Shaping a nanobody against the flagellar export chaperone FliS

The starting design is a nanobody with no reliably modelled position on its target, the bacterial flagellar export chaperone FliS. Nothing here is measured: structures and binding outcomes alike are predictions.

Target sequence: MKVAPNFSTYRVMDAACSTPQLVLMLCDGAIRYTREAADHMHHNRWTEKGQAIESAIECIGELRKTLNLSESSEIVRQLDNTYSFLSTKLTIGNAKRDISQLHQVADALAQIRTGWAELFERLKAQGALPTAEFAALAR

Starting nanobody: EVQLVESGGGLVQAGGSLGLSCSASGLTFSFNFVGWYRQAPGKQREFVARINSPGNTKYADTVKGRFTISRDNAKNTVYLQMNSLKPEDTAVYYCSSQAFFRPPYWGQGTLVTVSS

The predicted pose of the binder on its target:
């Protein structure tokens, strides 16, 4: 067990139970499916819209499962609350056929993805993530 | 371009009230941590209040019960209502907006002076 210093940014890897690549892939999936749903909604492809919304919500659910909730940090709890809120907005936006709300969710997910990516790069540069593990994931 | 602009600062007597606002351009408050910090002369910047994406609020113990943070998503604006002001509340008040794991954006600050 690795005991991190008392800096909130250094404890985010304790906040995630999954590899950095899996977290980023789930973010990318959630973003893509949300944008696909908006496109399907715009073109009146209702079955495809519903399938894309379900897939986006599933990706967000998997992102929530990557969180280490045994870690009591406020930022982990707030991120879980935000994921839940975004799923709710997808459900409402789908039901109301609100394309703008879907784009807002996709943009929020993109900001979250950027935050994860920047954090993982900082941890890698600080030696907090094994280099060999990153090389294996990049294959 | 991201800009946060505070307004509403000024001089007020102890026991009085003052409302601050912070308007954003180039970002949307509704998905970020949005909050207020303050810095008195010669002191470190300290947390005052914040509101998160679902609308949950948190306050510093020194202002709890006297200050209220709120948000108007339609106007992309966050507010800080300050009641029962004390000379110790004298500071430059800064609006902040932060996405997860990223550095915060800061406004220019607005001065609040509470006289005895």
């Amino acid at each position: 067990m690795k005991v991190a210093p008392n800096f909130s940014t250094y404890r985010v890897m304790d906040a995630a139970c999954s590899t950095p690549q899996l977290v980023l892939m789930l973010c990318d999936g959630a973003i893509r499916y949300t944008r696909e749903a908006a496109d399907h909604m715009h073109h009146n492809r209702w079955t495809e819209k519903g399938q894309a919304i379900e897939s986006a919500i599933e990706c967000i659910g998997e992102l929530r499962k990557t969180l280490n909730l045994s870690e009591s940090s406020e930022i982990v709890r707030q991120l879980d609350n935000t994921y839940s809120f975004l799923s709710t907005k997808l459900t409402i936006g789908n039901a109301k056929r609100d394309i703008s709300q879907l784009h807002q969710v996709a943009d929020a997910l993109a900001q979250i993805r950027t935050g994860w990516a920047e954090l993982f790069e900082r941890l890698k540069a600080q030696g907090a993530l094994p280099t060999a593990e990153f090389a294996a994931l990049a294959r | 371009e991201v800009q946060l602009v505070e307004s509403g600062g000024g001089l007020v007597q102890a026991g009085g009230s003052l409302g601050l606002s912070c308007s954003a351009s180039g970002l949307t408050f509704s998905f970020n941590f949005v909050g207020w910090y303050r810095q008195a002369p010669g002191k470190q910047r300290e947390f005052v209040a914040r509101i998160n994406s679902p609308g949950n609020t948190k306050y510093a113990d020194t202002v709890k019960g006297r200050f209220t943070i709120s948000r108007d998503n339609a106007k992309n604006t966050v507010y800080l209502q300050m009641n029962s002001l004390k000379p110790e509340d004298t500071a430059v008040y800064y609006c902040s907006s932060q996405a997860f794991f990223r550095p915060p954006y800061w406004g220019q600050g607005t001065l609040v002076t509470v006289s005895s």

Residues are numbered sequentially along each chain, not by an antibody scheme. Every swap is in the nanobody's binding loops, CDR1 to CDR3, and each candidate is made from, and compared with, the best design so far.

Problem: With alanine 99 to glycine and phenylalanine 100 to tyrosine, is predicted binding tighter, looser or the same?

Solution: Tighter, by prediction, and both CDR3 swaps carry forward. The nanobody now takes a definite position. Tyr100 lies against target Ile75, Gln78, Leu79 and Thr82, hydrogen bonding to Thr82 and the Gln78 backbone, while Gly99 only grazes target Phe7. Neither swap can be credited alone.

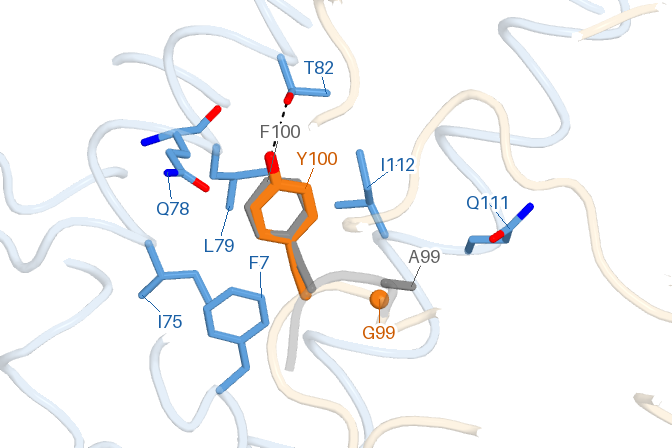
Tyr100 and Gly99 near target Phe7, Ile75, Gln78, Leu79 and Thr82, with old side chains gray, new ones orange and target residues blue. Here and below, any dashes link polar atoms that lie close in one sampled model; the description keeps to bonds found in a majority of the models.

Problem: If proline 54 to aspartate and arginine 102 to phenylalanine are made, would you expect a stronger or weaker binder?

Solution: Much weaker, the prediction says, with no dependable placement. Pro54 in CDR2 had rested on target Asn81. Arg102 in CDR3 had lain along target Thr114 and Gly115 and formed a salt bridge with Glu118, which uncharged phenylalanine cannot do. Either loss could matter.

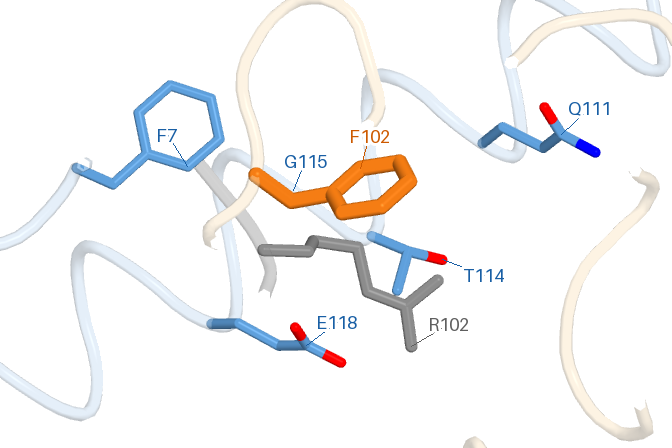
Arginine 102 to phenylalanine, near target Thr114, Gly115 and Glu118.

Problem: Might serine 53 to isoleucine be expected to bind more poorly?

Solution: No; it should bind far better, and it is kept. This CDR2 position touches target Thr82 before and after, but a branched, nonpolar side chain plausibly fits more snugly. Nearby, the nanobody's Asn52 gains a hydrogen bond to target Gln78, and its Phe31 leaves target Phe85, Leu86 and Lys89 for Asp107 and Gln111. That rearrangement may supply part of the gain.

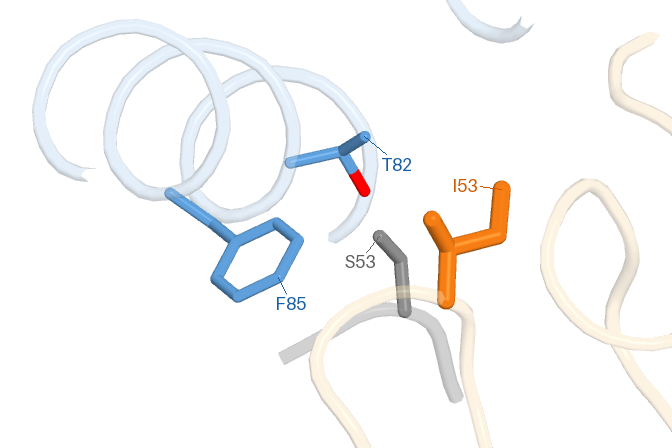
Serine 53 to isoleucine, near target Thr82 and Phe85.

Problem: In which direction do arginine 50 to isoleucine and isoleucine 53 to phenylalanine shift predicted affinity?

Solution: Downward; affinity likely drops sharply. In CDR2, Phe53 reaches beyond target Thr82 to Phe85, Leu86 and Ala108, but Ile50 loses arginine's faint contact with target Glu74 and Gln78. The nanobody's Asn56 also loses its hydrogen bond to target Asn81. Touching more residues need not mean fitting better.

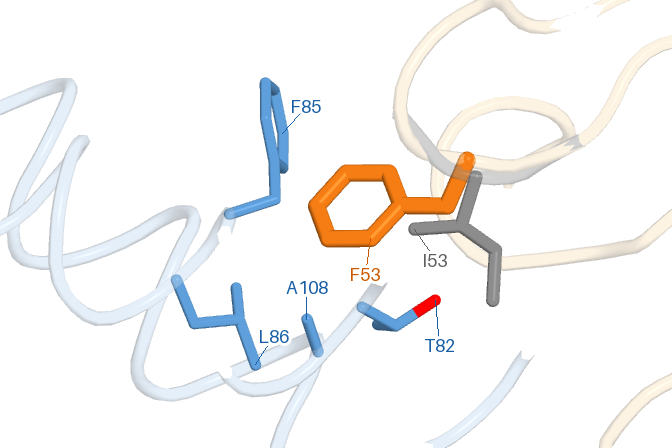
Isoleucine 53 to phenylalanine, near target Thr82, Phe85, Leu86 and Ala108.

Problem: What is the predicted verdict on proline 54 to isoleucine, glycine 99 to tyrosine, arginine 102 to leucine and proline 103 to glutamine?

Solution: Far looser in the model, which finds no settled arrangement. Pro54 had been resting on target Phe85 and Arg102 pairing with target Glu118. Gly99 and Pro103 had no lasting contacts, though they may shape CDR3. The blame cannot be divided.

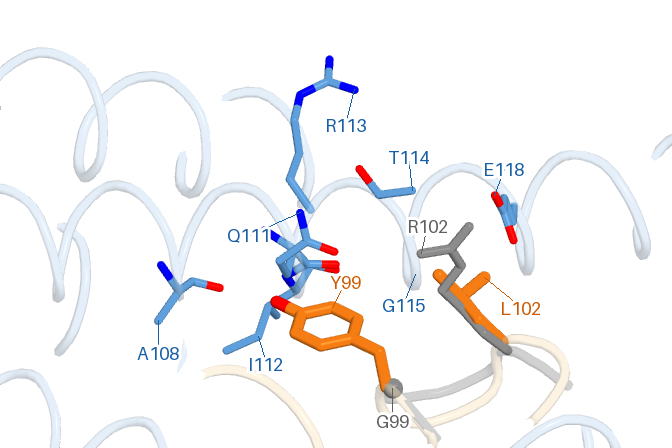
Leu102 and Tyr99, overlaid on the earlier pose, near target Gln111, Ile112, Thr114 and Glu118.

Problem: If phenylalanine 33 to leucine and arginine 102 to tyrosine are made, is the expected result stronger or weaker?

Solution: Much weaker, as predicted, and the docking becomes uncertain. Leucine removes the CDR1 ring that leaned on target Gln78. Tyrosine can hydrogen bond but offers target Glu118 no positive charge. Both swaps may contribute.

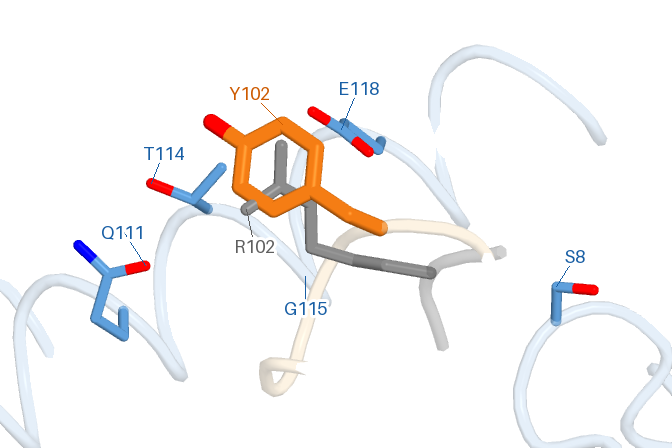
Arginine 102 to tyrosine, overlaid on the earlier pose, near target Thr114, Gly115 and Glu118.

Problem: Might phenylalanine 31 to aspartate, asparagine 32 to tyrosine, tyrosine 100 to phenylalanine and proline 103 to glutamate be expected to weaken binding?

Solution: No; binding should improve, and all four carry forward. In CDR1, Tyr32 packs against and hydrogen bonds to target Gln111, where asparagine made no lasting contact. Asp31 keeps phenylalanine's target neighbors, Asp107, Ala108 and Gln111. Phe100 gives up tyrosine's hydrogen bonds but adds target Ile112, suggesting that the ring matters more than the hydroxyl. Glu103 makes no lasting contact. The credit belongs to the set.

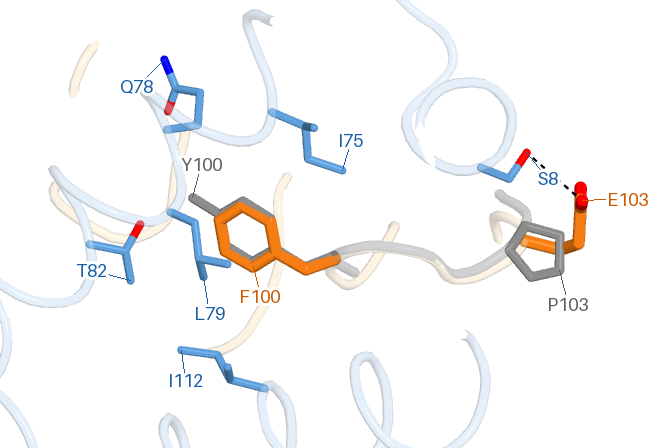
Phe100 and Glu103, with target Ile75, Gln78, Leu79, Thr82 and Ile112.

Problem: Which way does arginine 102 to leucine shift predicted affinity?

Solution: Downward; affinity likely falls steeply, and no clear binding position survives. Arg102 had hydrogen bonded to target Gln111, lain along Thr114 and Gly115, and paired with Glu118. This lone swap suggests that a shorter, purely nonpolar side chain cannot serve that polar patch.

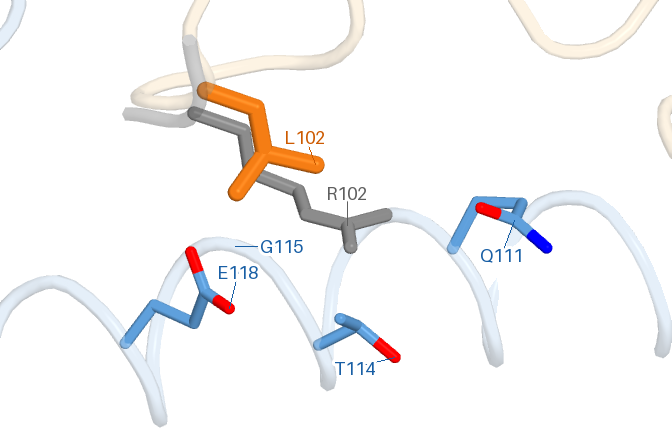
Arginine 102 to leucine, near target Gln111, Thr114, Gly115 and Glu118.

Problem: With proline 54 to serine and phenylalanine 101 to histidine, is modelled binding tighter, looser or the same?

Solution: Far looser by prediction, without a trustworthy placement. Phe101 in CDR3 had nestled among target Ile75, Leu79, Gly115, Trp116 and Leu119, its backbone hydrogen bonding to Arg122. Polar histidine probably suits that greasy pocket poorly, though Pro54, which touched target Phe85, is also gone.

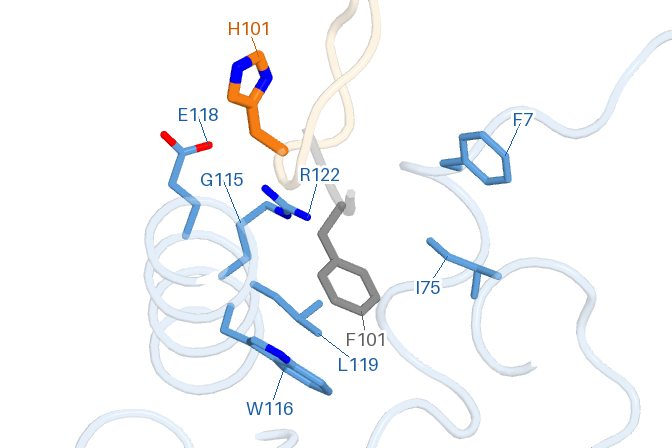
Phenylalanine 101 to histidine, overlaid on the earlier pose, near target Ile75, Trp116, Leu119 and Arg122.

Problem: If tyrosine 32 to leucine, arginine 50 to lysine, proline 54 to alanine and phenylalanine 100 to tyrosine are made, would you predict stronger or weaker binding?

Solution: Much weaker is the prediction, and the nanobody shifts. Tyr100 regains its hydrogen bonds and Ala54 still meets target Phe85, but Leu32 cannot keep tyrosine's bond to target Gln111, and Lys50 has no steady partner. The nanobody's Asp31, Asn52 and Ile53 lose hold of target Asp107, Gln78 and Thr82 respectively.

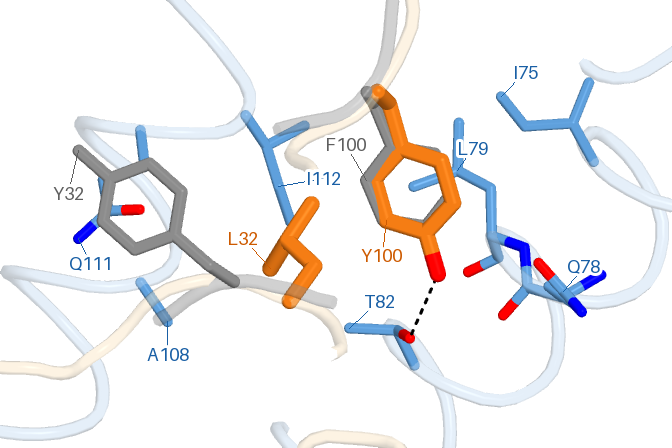
Tyr100 and Leu32 near target Gln78, Leu79, Thr82 and Gln111.

Problem: Might arginine 102 to histidine be expected to bind more poorly?

Solution: Yes, far poorer binding is expected, with no convincing docked position. Histidine is polar but shorter and mostly uncharged at neutral pH, so it probably cannot reproduce arginine's salt bridge to target Glu118.

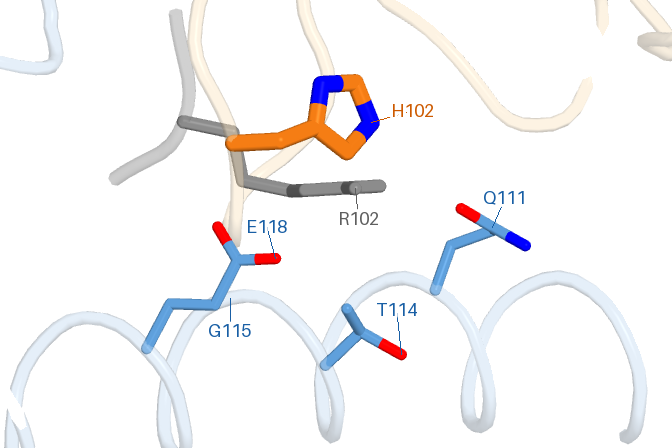
Arginine 102 to histidine, overlaid on the earlier pose, near target Gln111, Thr114 and Glu118.

Problem: Where do arginine 50 to tyrosine, isoleucine 53 to leucine, lysine 58 to serine and phenylalanine 100 to leucine move predicted affinity?

Solution: Downward; affinity likely drops greatly, and the placement is unresolved. Leu100 removes the ring spanning target Ile75, Leu79 and Ile112, and Leu53 reshapes the side chain that met target Thr82 and Phe85. These are likelier causes than changing Arg50 or Lys58 in CDR2, which had little or no contact.

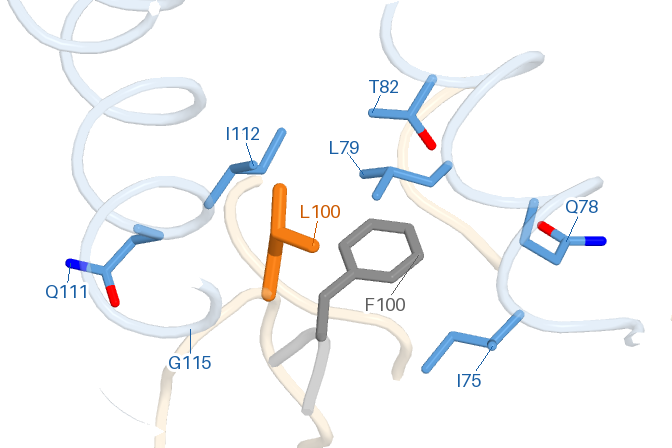
Phenylalanine 100 to leucine, overlaid on the earlier pose, near target Ile75, Leu79, Thr82 and Ile112.

Problem: What is the predicted verdict on proline 54 to phenylalanine: tighter, looser or the same?

Solution: Far looser in the model, with no firm position on FliS. An aromatic partner for target Phe85 sounds attractive, but proline's compact ring also restrains the backbone. CDR2 may depend on that shape.

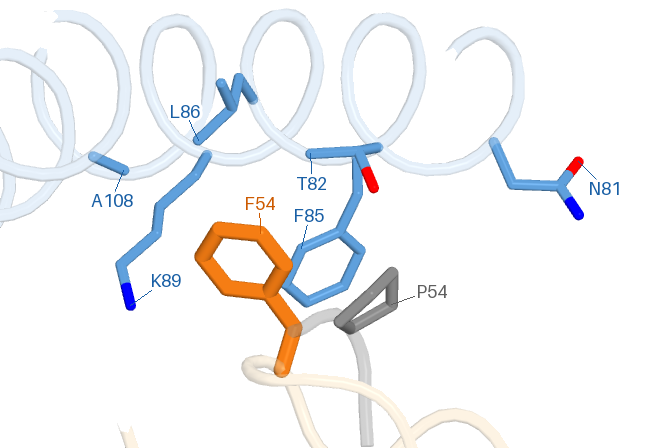
Proline 54 to phenylalanine, near target Asn81, Thr82, Phe85 and Leu86.

Problem: If aspartate 31 to proline, phenylalanine 33 to asparagine, proline 54 to arginine and phenylalanine 100 to tyrosine are made, is the modelled binder stronger or weaker?

Solution: Weaker, by prediction, in a shifted position. Pro31 trades target Asp107 for Ile112, Arg54 adds target Asn81 and Tyr100 recovers its hydrogen bonds, while Asn33 scarcely reaches target Gln78. The nanobody's Thr28 gains target Asp107 and Gln111, but its Tyr32, Asn52 and Ile53 all lose contacts, which may outweigh the gains.

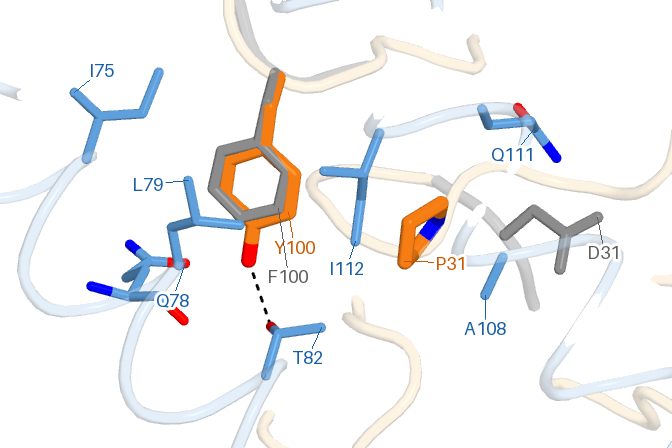
Tyr100 and Pro31 near target Gln78, Thr82, Ala108, Gln111 and Ile112.

Problem: Might tyrosine 32 to arginine, asparagine 52 to aspartate, lysine 58 to histidine and arginine 102 to histidine be expected to bind more poorly?

Solution: Yes, poorer binding is expected. In a shifted pose, His102 hydrogen bonds to target Gln111, Thr114, Glu118 and the Gly115 backbone, yet forms no salt bridge. Arg32 keeps the bond to target Gln111 without the packing. Asp52 loses its bond to target Gln78, which His58 merely brushes, and the nanobody's Asn56 releases target Asn81. Why histidine at 102 fares less badly here than alone is unclear.

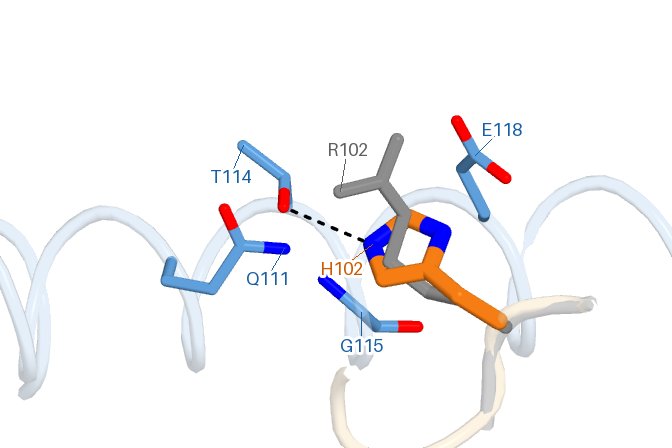
Arginine 102 to histidine, near target Gln111, Thr114, Gly115 and Glu118.

Problem: In which direction do proline 54 to valine and phenylalanine 100 to tryptophan shift predicted affinity?

Solution: Downward; affinity likely plunges, leaving no credible docking. Tryptophan may be too bulky for Phe100's place among target Ile75, Leu79 and Ile112, but losing Pro54 beside target Phe85 could be enough by itself.

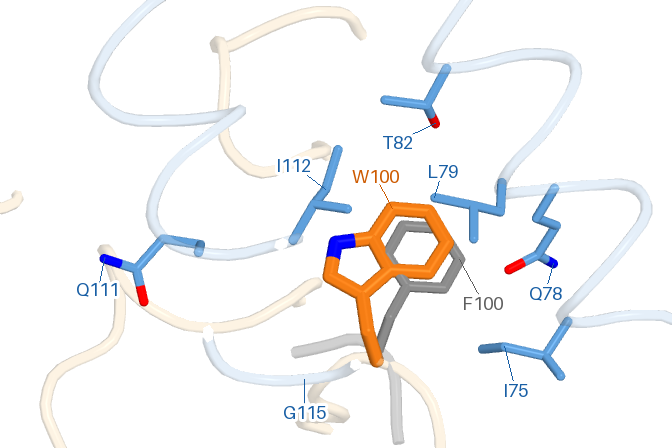
Phenylalanine 100 to tryptophan, overlaid on the earlier pose, near target Ile75, Leu79, Thr82 and Ile112.

Problem: With aspartate 31 to asparagine and tyrosine 32 to arginine, is predicted binding tighter, looser or the same?

Solution: About the same, by prediction, so the swaps are not kept. Asn31 retains target Ala108 and Gln111 but leaves Asp107, and Arg32 only skims target Gln111. The thinner contacts do not explain the tie, though removing a negative charge beside target Asp107 might compensate.

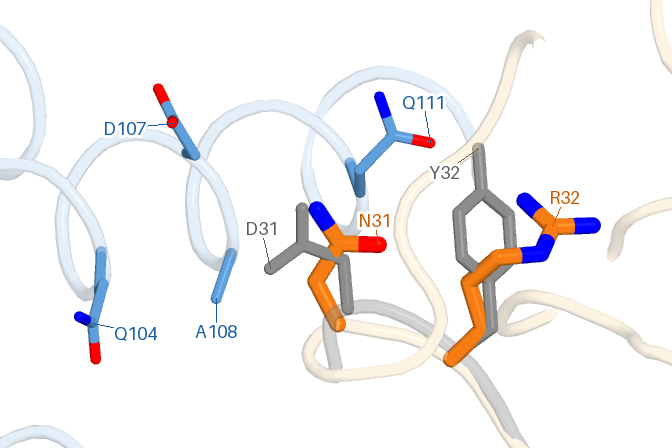
Asn31 and Arg32 near target Gln104, Asp107, Ala108 and Gln111.

The best design overall is the seventh candidate, confidently placed and predicted to bind far better than the start. It carries Asp31, Tyr32, Ile53, Gly99 and Glu103, with position 100 back at phenylalanine.

Final nanobody: EVQLVESGGGLVQAGGSLGLSCSASGLTFSDYFVGWYRQAPGKQREFVARINIPGNTKYADTVKGRFTISRDNAKNTVYLQMNSLKPEDTAVYYCSSQGFFREPYWGQGTLVTVSS

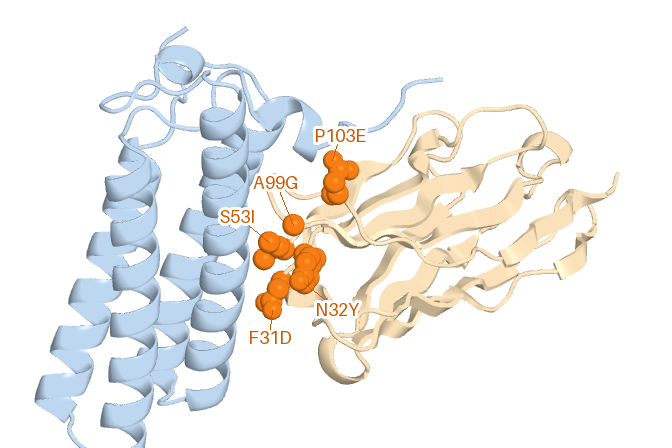
The final complex, with FliS pale blue, the nanobody pale orange and side chains that differ from the start as orange spheres.

On this helical face of FliS, the predictions favor an aromatic core with a charged anchor beside it. In CDR3, phenylalanine or tyrosine at 100 and phenylalanine at 101 cover the nonpolar patch around target Ile75, Leu79, Ile112, Trp116 and Leu119. Position 102 wants arginine's length and charge for target Glu118.

In CDR2, the predictions favor Ile53 and Pro54 against target Thr82 and Phe85, with Asn52 and Asn56 hydrogen bonding to target Gln78 and Asn81. In CDR1, Phe33 rests on target Gln78, while positions 31 and 32, near target Gln111, seem more forgiving.

The predictions argue most clearly against replacing Arg102 or Pro54, since every candidate that does so fares worse. They also discourage leucine or tryptophan at 100, histidine at 101 and phenylalanine at 53, though those swaps appear only alongside others.